Side-chain swaps in an antibody Fv against a NIPSNAP domain-containing protein

The target is a bacterial NIPSNAP domain-containing protein: MRDGIFLFLRAMQTLRMIIEMRTYKIKPGLRAEFLEIFESRSVPEHQKIGMKILGPFLSVEDAGTFFFMRAFPDLESRDPLKAQFYEGKLWKEELEQKLMPMIEKYDVVVVEADEDLGRWR

The starting Fv, with heavy (HC) and light (LC) chains each numbered sequentially, is: VH: QVQLVQSGAEVKKPGASVKVSCKASGYTFTSHYMNWVRQAPRQGLEWMGMIVPKSGYTRYAQKFKDRVTMTRDTSTSTVYMELSSLRSEDTAVYYCAREALRVDPGALDYWGQGTLVTVSS VL: DIVMTQTPLSLSVTPGQPASISCRSSESLDNPMYEAGLYWYLHKPGQPPQLLIYLISNRASGVPDRFSGSGSGTDFTLKISRVEAEDVGVYYCMQYVLGLHTFGGGTKVEIK

In silico complex, binder last:
């Protein structure tokens, strides 16, 4: 009884994670091209480094807008993991010059979540 | 009460090394980054680098990256900054500064008292 | 590689009068892929620096409401609506980009 209750309480504990909720507006006509590079190049590199991705989610209100989430195990790992990506060879030598010209604007909200929100990639 | 207490003043000759310590108290040591900032006489503040106490991850300003090493000891809640191959222009007051990760992220919210390092022949 | 330029280099103010300090970054804080912030510090004689403003316009805890920050892109301003004797010191802006910090050259504020 007590051991079962203890294990039950441990199983109900959720791991906290830090999530960047990111909305990007892409220049007219370029969202599909942006997302092809995002899916084929950016997402796999995030996974190798240890950042999780949920999305992309396409805006139904605006053809240039999409949303995604980027997750980290804790707040302290956020800057180190992001630095590995943005100072990395793929970003510096390829993705920066391809992706940056397509972005019109963006918004980021950083949240803490107590549970897994879905199929992280 | 958050406190950052640094080691005492040092006098060094050119070519030597100096190691300055910064002992943290009043908060969870591994929940914030620690930065080092210096000020040479009649000069402005100059960022040298940072350490993530939780992991030991470091990033250094380009100017110092070949000469600076930052370390920490989580058992004593202390960070260290070592600067090698000292020159007269390294004469400065050296500060440790805690970096906020929540509410005011990126802010250097608490500073040590400063450590004067004098490099003279 | 980022350069933060502050003007003026020094400022002499009659007590009770306003003061304004400008900070210009060589690169825009509106970078869509990088998260960036702009901060203001006061370095009083004989004390370590203290945080005044974080993320462009938010006052740090305990900072009087006579201090305000504003700006966007490359141009930022710290205003003191009524300068008091305790406000004497050197004011620094700082840009934060992806964990890298860059200070401006400082603006010395004195009382006439």
């Amino acid at each position: 009884m007590r051991d079962g209750i203890f294990l039950f309480l441990r199983a109900m504990q959720t791991l906290r994670m830090i999530i960047e909720m990111r909305t990007y507006k892409i220049k007219p006509g370029l969202r599909a091209e942006f997302l092809e590079i995002f899916e084929s190049r950016s997402v796999p590199e995030h996974q190798k480094i240890g950042m999780k991705i949920l999305g992309p989610f396409l805006s139904v209100e605006d053809a240039g807008t999409f949303f995604f989430m980027r997750a980290f195990p804790d707040l302290e790992s956020r800057d180190p993991l992001k630095a590995q990506f943005y100072e990395g060879k793929l970003w510096k030598e390829e993705l920066e010059q391809k992706l940056m010209p397509m972005i019109e604007k963006y918004d980021v909200v950083v949240v803490e979540a107590d549970e897994d929100l879905g199929r992280w990639r | 009460q958050v406190q950052l207490v640094q080691s005492g003043a040092e006098v060094k000759k050119p070519g030597a090394s100096v190691k300055v310590s910064c002992k943290a108290s009043g908060y969870t040591f591994t929940s914030h980054y620690m930065n080092w900032v210096r000020q040479a006489p009649r000069q402005g503040l100059e960022w040298m680098g940072m350490i993530v106490p939780k992991s030991g991850y470091t990033r250094y300003a380009q100017k110092f990256k070949d000469r600076v090493t930052m370390t920490r000891d989580t058992s004593t809640s202390t960070v260290y900054m070592e600067l090698s191959s000292l020159r007269s222009e390294d004469t400065a007051v050296y500060y440790c500064a805690r970096e906020a990760l929540r509410v005011d992220p990126g802010a250097l919210d608490y500073w040590g008292q400063g450590t004067l390092v004098t490099v003279s022949s | 590689d980022i350069v933060m330029t502050q003007t003026p280099l020094s400022l002499s103010v009659t007590p009770g009068q306003p003061a304004s300090i400008s900070c210009r970054s060589s690169e825009s804080l509106d970078n869509p892929m990088y998260e960036a912030g702009l901060y203001w510090y006061l370095h009083k004689p004989g004390q370590p620096p203290q945080l005044l403003i974080y993320l462009i316009s938010n006052r740090a805890s305990g900072v009087p409401d006579r201090f305000s920050g504003s700006g966007s892109g490359t141009d930022f301003t710290l205003k003191i609506s009524r300068v008091e004797a305790e406000d004497v010191g050197v004011y620094y802006c700082m840009q934060y980009v992806l964990g890298l910090h860059t200070f401006g050259g400082g603006t010395k504020v004195e009382i006439k």

All structures and effects on binding described here come from computation, not measurement.

1. The first mutant carries LC Asn31Thr in CDR-L1, where the asparagine has a backbone hydrogen bond with target Tyr106. The swap is expected to hurt greatly, and the starting design remains the incumbent, the best design so far. The mutant cannot be placed reliably on the target, so its contacts are unknown. Threonine branches at the β-carbon, close to the backbone, and may distort the loop.

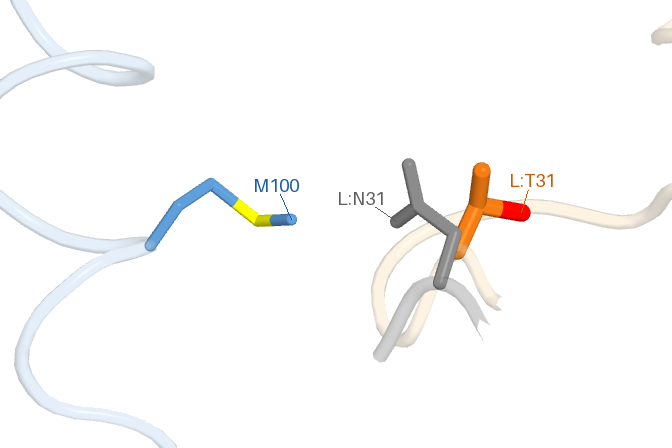
LC Asn31Thr near target Met100, with the old side chain in gray, the new one in orange and the target in blue. Dashes in these pictures mark polar contacts in a single prediction; the description keeps to bonds found in a majority of the models.

2. HC Tyr57Val replaces a CDR-H2 ring that rests against target Pro80. A large loss of binding is expected, and the incumbent stays. Again no trustworthy binding geometry emerges. Aromatic rings often pack well against proline, and valine may be too short to do the same job.

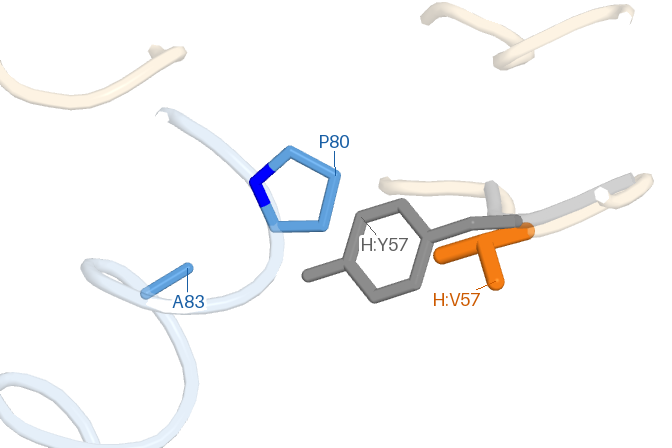
HC Tyr57Val, superimposed on the earlier design's pose, with target Pro80 and Ala83.

3. LC Gly99Thr adds a side chain in CDR-L3, where glycine only grazes target Asp79. This is expected to help, and the mutant becomes the incumbent. Threonine lies against target Asp79 and Pro80, and LC Leu98 gains contact with target Ala83. HC Tyr33 loses its packing with target Asp79, but HC Glu99 also ceases to crowd that like charge. Filling space beside the helix is a plausible source of the gain.

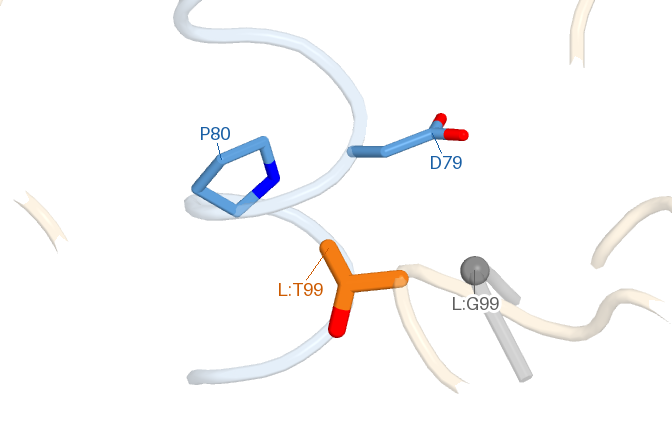
LC Gly99Thr beside target Asp79 and Pro80.

4. HC Tyr57Thr puts a small polar residue in place of the ring covering target Pro80. It is expected to hurt and is not kept. Threonine makes no lasting contact with the target. Like valine, it is short and β-branched, which suggests that this position needs more reach.

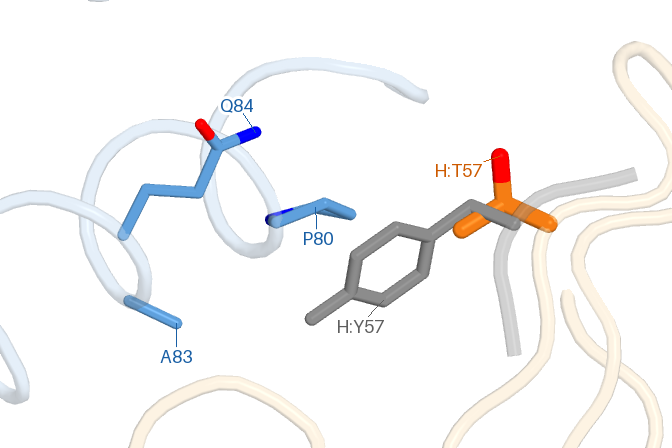
HC Tyr57Thr with target Pro80, Ala83 and Gln84.

5. LC Met33His alters a CDR-L1 residue nestled among target Tyr24, Tyr86, Trp91, Met100 and Ile103, with backbone hydrogen bonds to target Arg22 and Tyr86. Little change in binding is expected, so methionine stays. Histidine keeps the packing except with Ile103, hydrogen-bonds to Tyr24 and Tyr86, and has backbone bonds to target Arg70 and Lys82 instead. The new polar bonds may just offset the cost of burying a polar ring in a hydrophobic pocket.

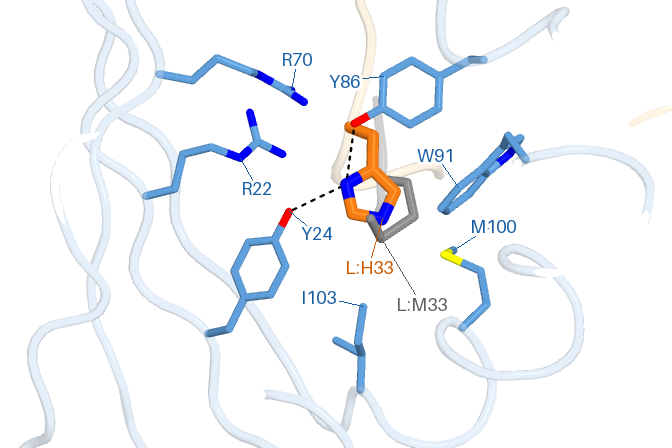
LC Met33His among target Tyr24, Arg70, Tyr86, Trp91 and Met100.

6. LC Tyr96Ser removes a CDR-L3 ring that hydrogen-bonds to target Asp79. The swap is expected to help and joins LC Gly99Thr in the incumbent. Serine has no persistent partner on the target. HC Tyr33 again packs against Asp79, HC Glu99 is again near its charge, and LC Met33 loses its backbone bond to target Arg22. These contacts do not explain the improvement.

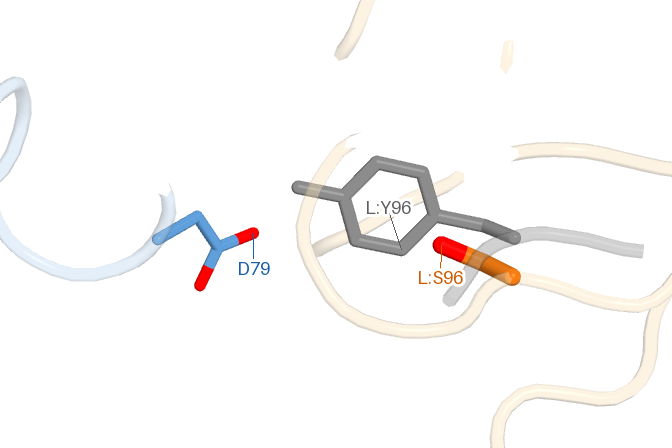
LC Tyr96Ser near target Asp79.

7. LC Met33Phe replaces a methionine that, in the present incumbent, touches target Tyr86 and Trp91. Phenylalanine is expected to help and is carried forward. Its ring meets target Tyr24, Phe34, Tyr86, Trp91, Leu99, Met100 and Ile103, and backbone hydrogen bonds form with target Arg22, Arg70 and Tyr86. LC Pro32 gains a backbone bond to Tyr24, while LC Leu98 leaves Tyr86. A rigid, nonpolar ring probably suits this aromatic pocket better than flexible methionine.

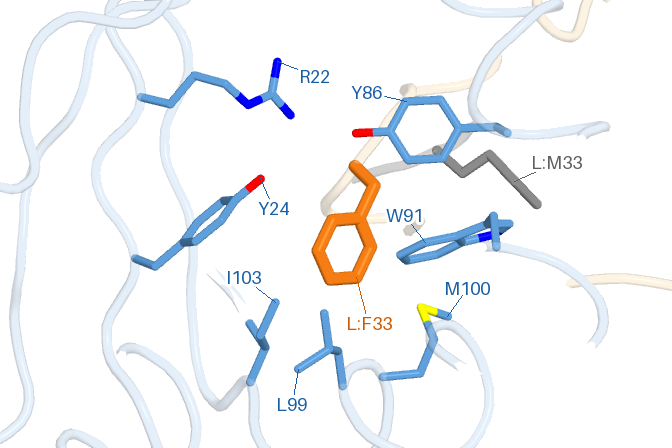
LC Met33Phe among target Tyr24, Tyr86, Trp91, Leu99, Met100 and Ile103.

8. LC Phe33Ser exchanges the ring filling that pocket for a small hydroxyl-bearing side chain. This is expected to hurt severely, and phenylalanine is retained. Serine keeps only the packing with target Tyr86 and Trp91 and the backbone bond to Tyr86, and LC Pro32 loses its bond to target Tyr24. A residue both small and polar is probably a poor match for such hydrophobic surroundings.

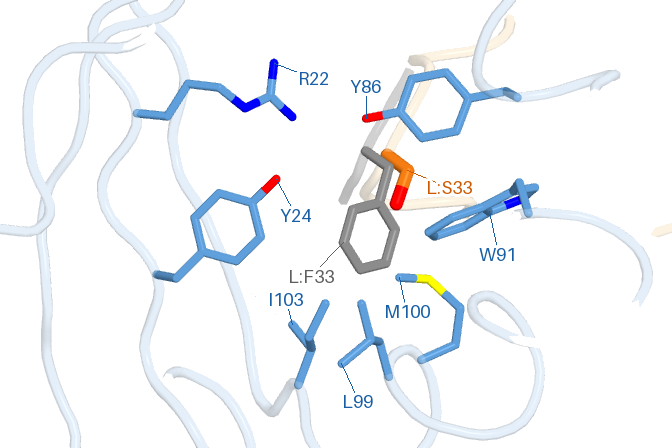
LC Phe33Ser with target Tyr24, Tyr86, Trp91 and Met100.

9. HC Tyr33Ser shortens a CDR-H1 residue that hydrogen-bonds to the backbone of target Glu76 and lies against Glu76 and Asp79. The swap is expected to hurt, leaving the incumbent in place. Serine only brushes Glu76. That glutamate also loses its salt bridge with HC Lys54 and its packing with HC Lys54 and Leu101, so the tyrosine appears to steady a whole patch of contacts.

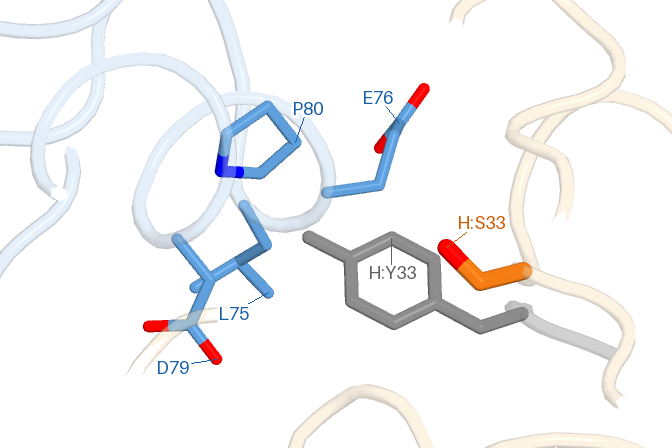
HC Tyr33Ser beside target Leu75, Glu76, Asp79 and Pro80.

10. LC Thr99Trp places an indole ring where threonine meets target Asp79 and Pro80. It is expected to hurt greatly, so threonine stays. Tryptophan touches target Asp79 and Ala83 but not Pro80, and LC Leu98 shifts from target Lys82 and Ala83 to Tyr86. Taken with the glycine comparison, this suggests room for a small side chain, whereas a bulky one displaces its neighbor.

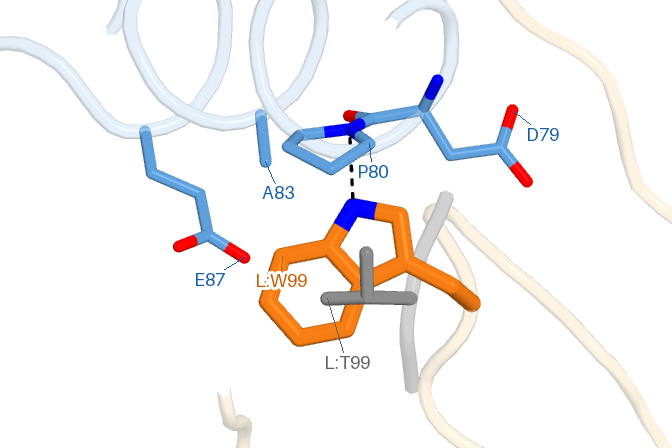
LC Thr99Trp with target Asp79, Pro80, Ala83 and Glu87.

11. HC Tyr57Leu offers target Pro80 an aliphatic partner in place of the aromatic one. The expected effect is about neutral, and the incumbent keeps tyrosine. Leucine maintains the Pro80 contact, while HC Tyr33 stops packing against target Asp79 and HC Glu99 is no longer close to it. Leucine extends one carbon further than valine or threonine, so nonpolar reach seems to matter more here than aromaticity.

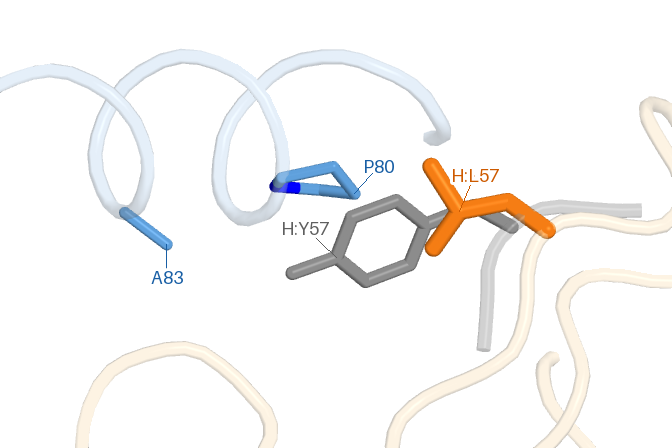
HC Tyr57Leu next to target Pro80 and Ala83.

12. HC Arg102Ser trims a CDR-H3 side chain that leans on target Leu75. Binding is expected to stay much the same, and the swap is not adopted. Serine scarcely reaches Leu75, which suggests that the arginine's contact and charge contribute little in this incumbent.

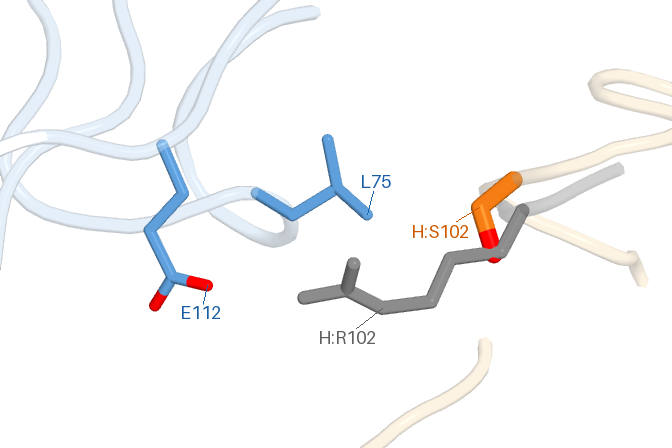
HC Arg102Ser with target Leu75 and Glu112.

13. LC Phe33Tyr adds a hydroxyl to the ring lodged in the pocket around target Tyr24, Tyr86 and Trp91. The addition is expected to hurt badly, and the incumbent stands. Tyrosine still touches target Tyr86, Trp91, Met100 and Ile103, but loses Tyr24, Phe34, Leu99 and its backbone hydrogen bonds. The bond between LC Pro32 and Tyr24 goes too. The hydroxyl probably finds neither room nor a partner and unseats the ring.

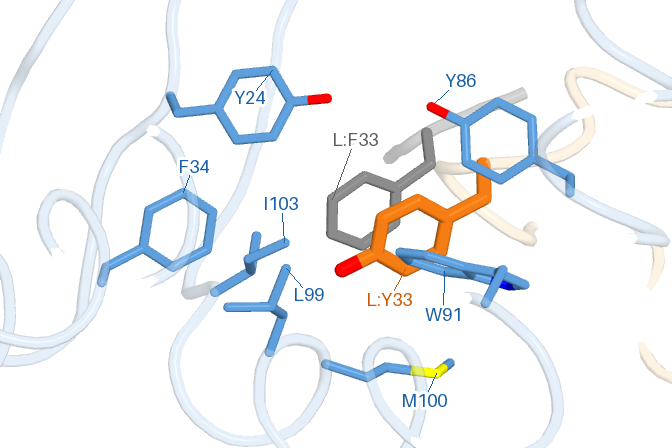
LC Phe33Tyr among target Tyr24, Phe34, Tyr86, Trp91 and Leu99.

14. LC Phe33Val puts a compact aliphatic group in place of the same pocket-filling ring. No clear change is expected, so phenylalanine remains. Valine touches only target Tyr86 and Trp91, but its neighbors adjust. LC Asn31 gains a backbone bond to target Tyr106, LC Pro32 trades its bond to target Tyr24 for packing, and LC Leu98 replaces LC Tyr34 against Tyr86. These shifts may compensate. Serine touches the same two aromatics and fares far worse, so nonpolar character also seems to count.

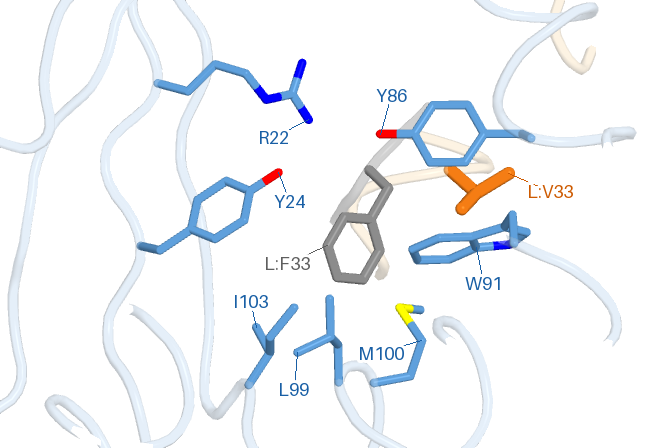
LC Phe33Val with target Tyr24, Tyr86, Trp91 and Ile103.

15. LC Leu98Lys introduces a positive charge in CDR-L3, where leucine sits against target Lys82 and Ala83. The swap is expected to hurt and is set aside. The lysine lies along target Ala83, Tyr86 and Glu87, with no salt bridge to the glutamate. It loses contact with Lys82, perhaps because the like charges repel.

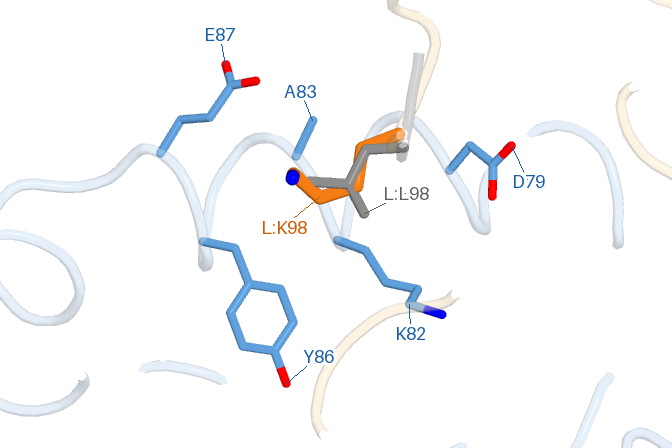
LC Leu98Lys beside target Lys82, Ala83, Tyr86 and Glu87.

The best design overall is LC Tyr96Ser + LC Gly99Thr + LC Met33Phe. Its interface is modelled with confidence, and it is predicted to bind far better than the starting design.

Its sequence is: VH: QVQLVQSGAEVKKPGASVKVSCKASGYTFTSHYMNWVRQAPRQGLEWMGMIVPKSGYTRYAQKFKDRVTMTRDTSTSTVYMELSSLRSEDTAVYYCAREALRVDPGALDYWGQGTLVTVSS VL: DIVMTQTPLSLSVTPGQPASISCRSSESLDNPFYEAGLYWYLHKPGQPPQLLIYLISNRASGVPDRFSGSGSGTDFTLKISRVEAEDVGVYYCMQSVLTLHTFGGGTKVEIK

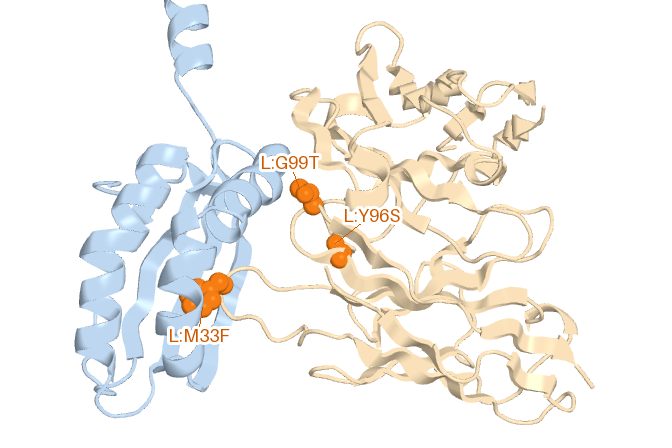
The whole final complex, with the target in pale blue, the Fv in pale orange and the side chains that differ from the start as orange spheres.

The predictions favor a nonpolar residue at LC 33, facing the target pocket lined by Tyr24, Phe34, Tyr86, Trp91, Leu99, Met100 and Ile103. Phenylalanine fills it most fully, and valine does about as well. In the same loop, asparagine is preferred to threonine at LC 31, and LC Glu35, though never varied, forms modelled salt bridges with target Arg22 and Lys82.

Along the helical target surface from Leu75 to Glu87, the predictions favor tyrosine at HC 33 against Glu76, and tyrosine or leucine at HC 57 to reach Pro80. In CDR-L3 they favor leucine at LC 98, a compact threonine at LC 99, and serine over tyrosine at LC 96. HC Lys54 and Arg59, also unvaried, pair with target acids, while HC 102 tolerates losing its arginine. The choices to avoid are serine or tyrosine at LC 33, serine at HC 33, short β-branched residues at HC 57, lysine at LC 98 and the bulk of tryptophan at LC 99.